Scientist: The target is a bacterial SRPBCC family protein.

Target sequence: MWSLWPVPIRLPAAEIEIQADRRLAFEVLTAWGAAGPGGEPGSRVLREDGARKLIEFRTPIKGLFGRTKVHRTVEWVTTHEPDRIDFAGEQGPLPLLRDRFVLEEWGACTRMRYESTFGVRGWLAGWLVGKLYVAPMLKRFMRQHLIEMKETIESRARRSKVYPQQPCPPPEGADDAAQ

Starting binder: MYSKKAQELIAEFEKAEDALGDPDREESQRALDSILSLVSKNSSSDDPDVREVAARIASYAAQVIIQYLFSQFRSQ

Folding the sequences together gives this model.
């Protein structure tokens, strides 16, 4: 029996700074079931079990030579408000999917860390590893998504009355606040 | 516009692409596996159109994997 076992691929962790209160960032990241642009939701909560939800994600993906197609995946999502969100793939094309957002306070701002592990069928792992340039491309695409998340959260922060946007502290002062 | 061999590669890719996005675990995983196999088999072809299509499929596959990892916060 060959090539049916997932081979884990751990992406390097990525971090981004967000000029918004951590509580607002958490609210934006966990707003599942909300209607997107055009009025259709990108996610649907299938089951709830306290802080754990089974969520269907609908992702429009432009086909390489065809039209955009909506892809569906199902994940268990566990929230640890206000600082962590864990995702575990239940159904979808990746046999292994585990993601995590970690939110740290940084004065009035947030440092968001993204961690990801996925797996493909084992006999194809050699293709991904043997194509040494695929990993930098995956890292770049992931960074682009983090920047888009940052911009979305900061846009909300600019108009928030509950969590008004404030300047971030200088980098040298971060440890002084821990005293 | 593409050579006949490249058009055949595109047709094989589109069949596998049609099965992606279905939450049936086995079928969708085989589809992704097939897509990655097409890249591996065709990246060193002596036909420049086939190599170009294989490279575009590889870029698509990387983007799709990232979209699945980030499906929880879509860039809408």
């Amino acid at each position: 029996m060959w090539s049916l076992w997932p081979v884990p691929i751990r992406l390097p962790a990525a971090e981004i700074e967000i000029q918004a209160d951590r509580r607002l960032a958490f609210e934006v990241l966990t707003a599942w079931g909300a209607a997107g642009p055009g009025g259709e939701p990108g996610s649907r909560v299938l089951r709830e079990d306290g802080a754990r939800k089974l969520i269907e994600f609908r992702t429009p993906i432009k086909g390489l030579f065809g039209r955009t197609k909506v892809h569906r995946t199902v994940e268990w999502v566990t929230t640890h408000e206000p600082d962590r969100i864990d995702f575990a793939g239940e159904q979808g094309p990746l046999p292994l999917l585990r993601d995590r957002f970690v939110l740290e306070e940084w004065g009035a701002c947030t440092r968001m860390r993204y961690e990801s592990t996925f797996g493909v069928r084992g006999w194809l792992a050699g293709w991904l590893v043997g194509k040494l340039y695929v990993a930098p491309m995956l890292k770049r695409f992931m960074r682009q998504h983090l920047i888009e998340m940052k911009e979305t959260i900061e846009s909300r922060a600019r108009r928030s009355k509950v969590y008004p946007q404030q300047p971030c502290p200088p980098p040298e002062g971060a440890d002084d606040a821990a005293q | 516009m593409y050579s006949k061999k490249a058009q055949e590669l595109i047709a094989e890719f589109e069949k596998a692409e049609d099965a992606l996005g279905d939450p049936d675990r086995e079928e969708s995983q085989r589809a992704l596996d097939s897509i990655l196999s097409l890249v591996s088999k065709n990246s060193s072809s002596d036909d420049p159109d086939v190599r170009e299509v294989a490279a575009r499929i590889a870029s698509y596959a990387a983007q799709v994997i990232i979209q699945y990892l980030f499906s929880q916060f879509r860039s809408q």

Colleague: All structures and binding effects here are model predictions, not experimental findings.

Scientist: Is the G21A, S71A variant predicted to bind less well than the starting design?

Colleague: No, better, so it becomes the baseline. In helix 1, A21 trades glycine's backbone hydrogen bond with target R72 for contact with target K69 and H71. In the tail, A71 stays against target F57 but loses serine's hydrogen bond to target E75. Small nonpolar side chains may suit both spots, though neither edit can be credited alone.

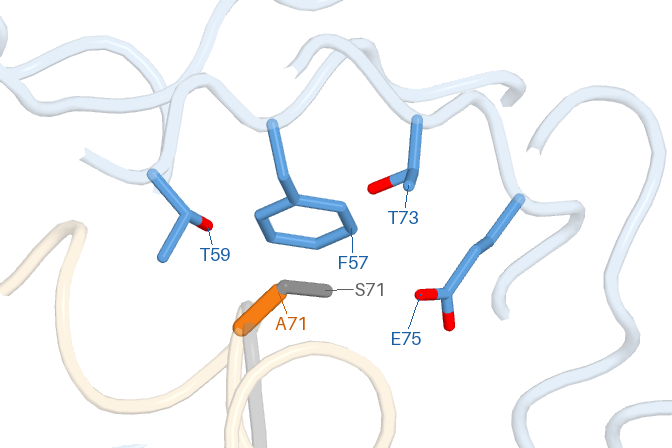
S71A near target F57, T59, T73 and E75, with the old side chain gray, the new one orange and target residues blue. Each close-up shows one of several predicted models, with close polar atoms joined by dashes; a bond that most other predictions lack is treated as absent in the text.

Scientist: What would you anticipate from R30E?

Colleague: Essentially no change in predicted binding, so we keep the baseline. In helix 2, R30 only grazes target R121, whereas E30 forms a salt bridge with it. Perhaps water competes too well here for the charge pair to matter.

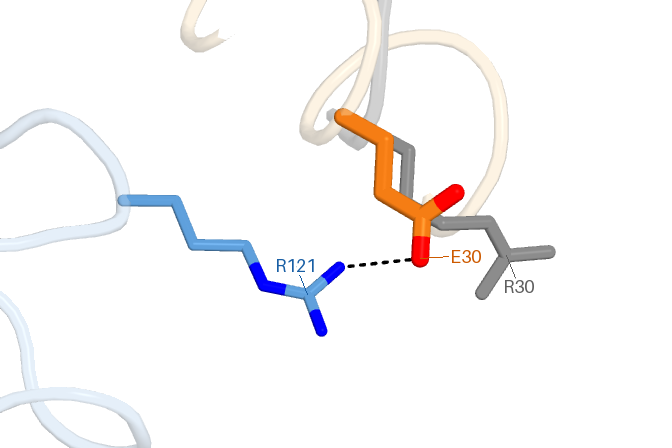
R30E beside target R121.

Scientist: Would ordering L20A give me a better binder?

Colleague: No, a far worse one, by the prediction. The helix 1 leucine rests against target H71 and P93, which alanine hardly reaches. Binder Y68 also loses contact with target I61. Leucine probably fills a space against those two rings that a methyl group cannot.

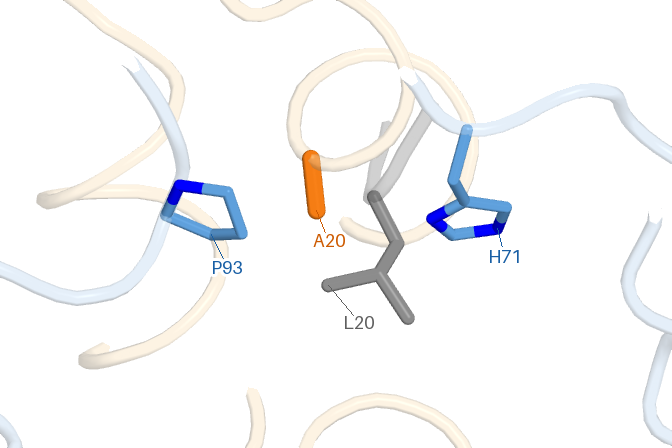
L20A with target H71 and P93.

Scientist: Does L36F weaken predicted binding?

Colleague: No, it comes out about level, and the baseline stands. This helix 2 position exchanges target V120 for W123, L124 and W127. Meanwhile, binder A62 and I65 lose contact with target M137 and F118, respectively, which may offset the ring's new hydrophobic partners.

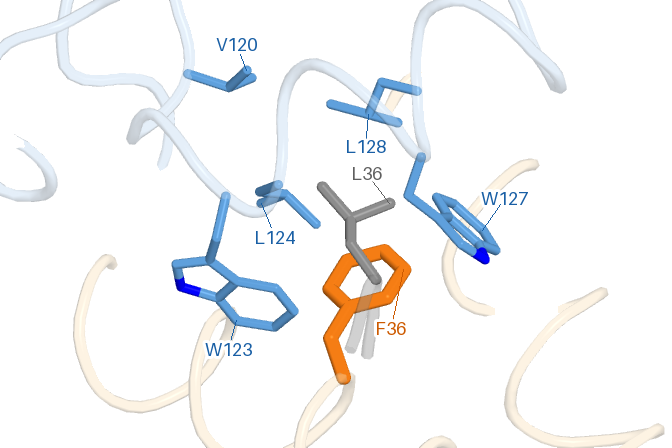
L36F among target V120, W123, L124, W127 and L128.

Scientist: What outcome would you expect from L20H?

Colleague: A decline in predicted binding. Histidine only brushes target H71 and P93, and binder Y68 again loses target I61. A flat, polar ring seems a poor substitute for leucine's branched hydrocarbon.

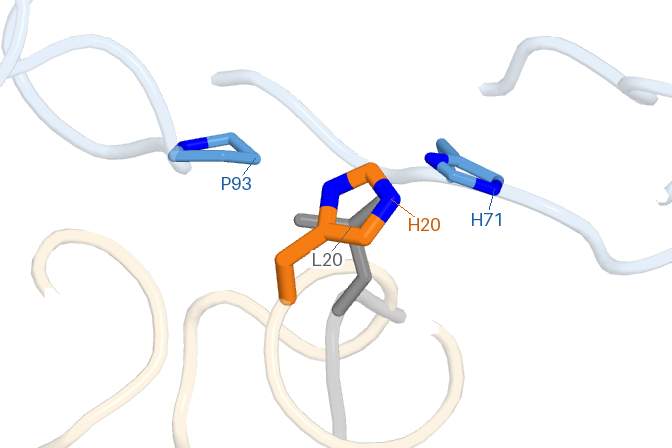
L20H beside target H71 and P93.

Scientist: Would E17F with Q29W give me a better binder?

Colleague: No, the model expects a worse one. In helix 1, F17 lies against target K62 and G63 but cannot make glutamate's hydrogen bond to the target L64 backbone. In helix 2, W29 retains glutamine's contacts with target G92, P93 and P95 and adds R121. The lost bond might matter, but either edit could be responsible.

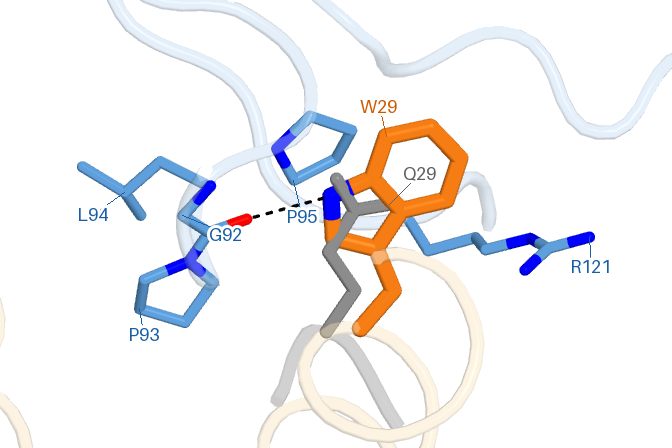
Q29W with target G92, P93, L94, P95 and R121.

Scientist: Is the E17H, L20R variant predicted to bind less well than the baseline?

Colleague: Yes, far less well. H17 leaves target G63 and the L64 backbone for K69. R20 hydrogen-bonds to target H71 but loses P93. Putting a charge in leucine's place is plausibly costly, though the two edits' effects can't be separated.

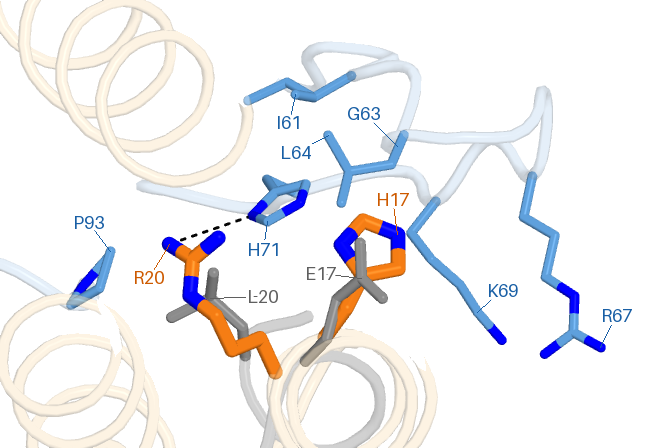
E17H and L20R near target I61, G63, L64, K69, H71 and P93.

Scientist: What would you anticipate from L20Y plus E26M?

Colleague: A large drop in predicted binding. Y20 still touches target H71 and P93, but neighboring binder A21 loses H71. In helix 2, M26 gives up glutamate's salt bridge with target R121 and finds no lasting partner. Tyrosine may be the wrong shape, the lost charge may hurt, or both.

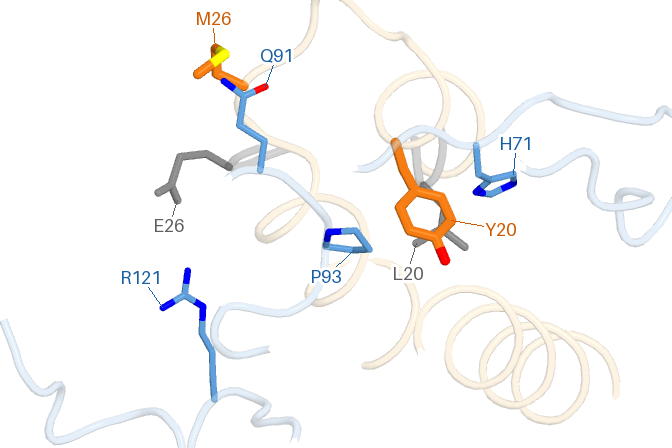
L20Y and E26M with target H71, Q91, P93 and R121.

Scientist: Would ordering I65T with A71L get me a better binder?

Colleague: No, it is predicted to be worse. In helix 3, isoleucine contacts target L94 and F118, while the smaller, more polar threonine keeps only F118. L71 reaches beyond target F57 to T59 and T73. Reduced hydrophobic contact at 65 or crowding at 71 could explain the decline.

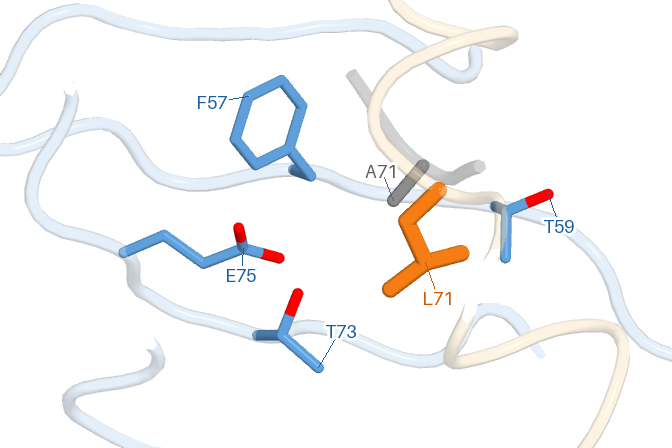
A71L near target F57, T59, T73 and E75.

Scientist: Does R25S bind less well in the model?

Colleague: No, it is predicted to bind better and becomes the baseline. At this helix 2 position, arginine hydrogen-bonds to the backbone of target E90, and serine bonds to that of G92 instead. A short side chain may make such a bond with less loss of flexibility.

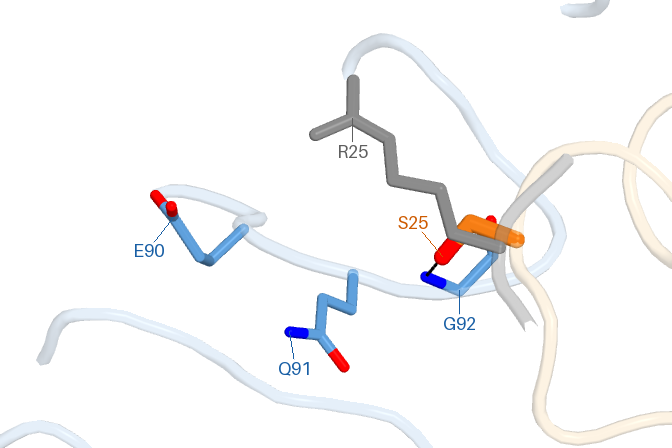
R25S beside target E90, Q91 and G92.

Scientist: What would you expect from S59M?

Colleague: About the same predicted binding, so it isn't carried forward. Serine in helix 3 touches target M137, and methionine adds F141. That is a reasonable hydrophobic match, and the contacts don't explain why it brings no gain.

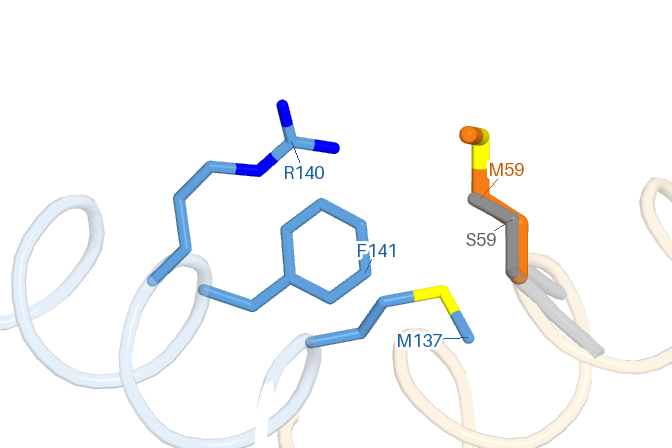
S59M near target M137, R140 and F141.

Scientist: Would E17D with I66L give me a better binder?

Colleague: No, an equivalent one in the predictions, so the baseline stays. D17 swaps the hydrogen bond to the target L64 backbone for a salt bridge with target K69. In helix 3, L66 meets target L138, F141, M142 and H145, just as isoleucine does. Both edits preserve side-chain character, which may be why they are tolerated together.

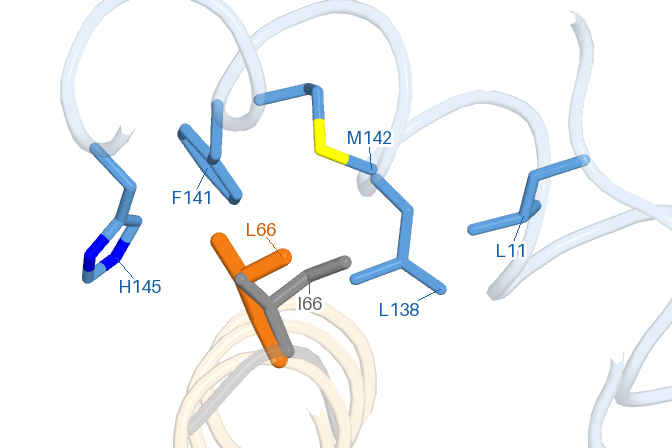
I66L among target L11, L138, F141, M142 and H145.

Scientist: Is the L20K, E26W variant expected to bind less well than the baseline?

Colleague: Yes, far less well. K20 loses target H71 and P93 and has no stable contact left. W26 lies against target R121 without glutamate's salt bridge. Binder D18 and A21 also lose their interactions with target K69. Both edits may contribute, but the result fits the earlier signs that position 20 needs leucine's shape and greasiness.

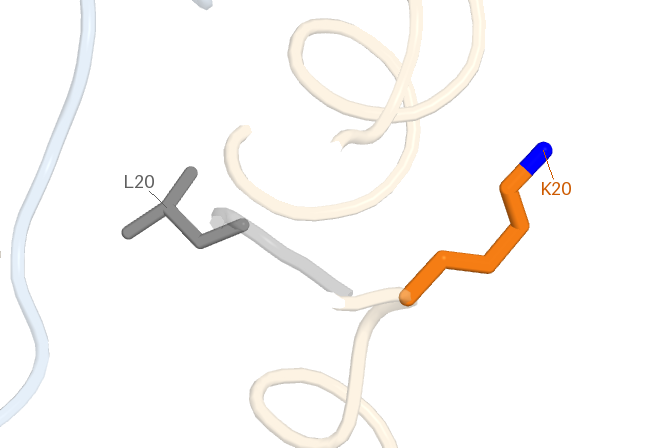
L20K, with the old binder laid onto the new pose and no target residue close enough to draw.

Scientist: What would you anticipate from D33E plus Q72G?

Colleague: An improvement in predicted binding, making this the baseline. In helix 2, D33 merely touches target R121, while the longer E33 forms a salt bridge with it and reaches G122. In the tail, G72 gives up glutamine's contacts with target F57 and F87 and its hydrogen bond to D99, and makes a backbone hydrogen bond to target W32. Better reach and a freer tail are both plausible causes.

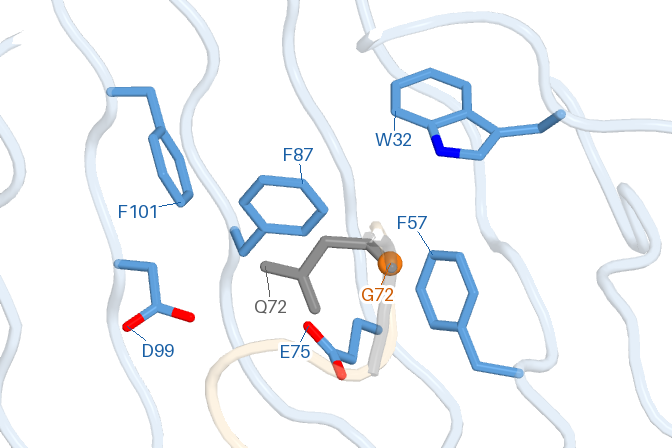
Q72G near target W32, F57, E75, F87, D99 and F101.

Scientist: Would ordering R56M with I66V give me a better binder?

Colleague: No, the prediction is about equal, and we keep the baseline. In helix 3, M56 lies against target L64 and F65 as arginine does, suggesting that the contact needs no charge. V66 retains target L138, F141, M142 and H145 despite being smaller.

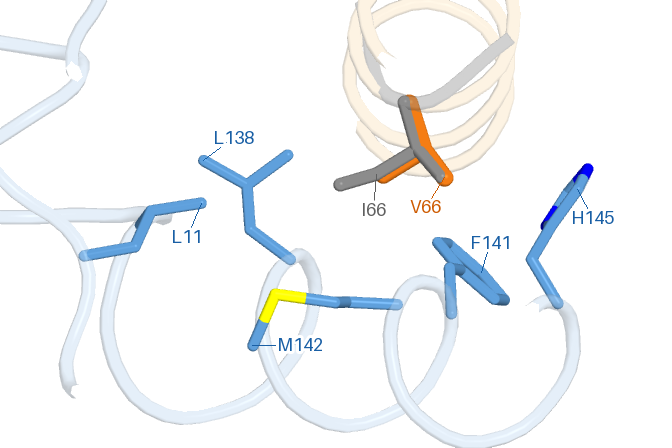
I66V among target L11, L138, F141, M142 and H145.

Scientist: Which design comes out best overall?

Colleague: The one carrying G21A, R25S, D33E, S71A and Q72G. It is predicted to bind far better than the start, with a confidently modelled interface.

Final binder: MYSKKAQELIAEFEKAEDALADPDSEESQRALESILSLVSKNSSSDDPDVREVAARIASYAAQVIIQYLFAGFRSQ

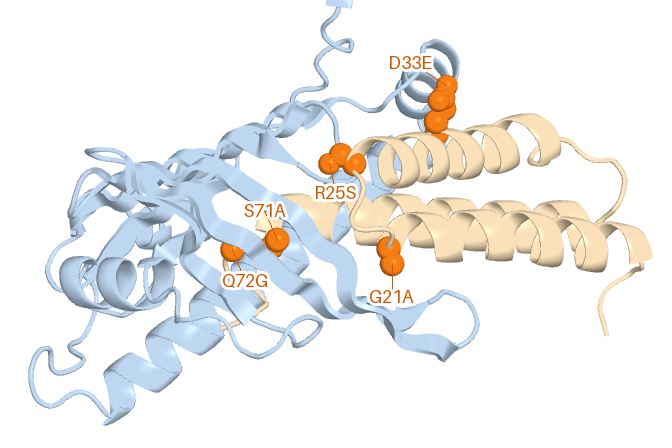
The final complex, with the target pale blue, the binder pale orange and side chains that differ from the start as orange spheres.

Scientist: So what does this target want from a binder?

Colleague: The predictions favor leucine at binder position 20, against target H71 and P93. Every variant replacing it fares worse, although only alanine and histidine appear as single edits.

Helix 3 supplies a broad, mostly hydrophobic surface. Binder I65 and L69 meet target F118, Y68 meets target H71 and P93, and F70 meets target Y114, M142 and L146. Positions 68 to 70 go unedited, so their importance is inferred from contacts. Position 66 appears to accept isoleucine, leucine or valine.

Around that core, the predictions favor serine at binder 25 for the target G92 backbone. They also favor two pairs: alanines at 21 and 71, and glutamate at 33, facing target R121, with glycine at 72. Keeping acidic residues at 17 and 26 looks prudent, though that evidence comes only from combined edits.

Avoid shrinking position 20 or making it polar, charged or aromatic, and avoid pairing I65T with A71L. Extra contacts alone are no guide, since more bulk at 36 or 59 and a new salt bridge at 30 leave predicted binding essentially unchanged.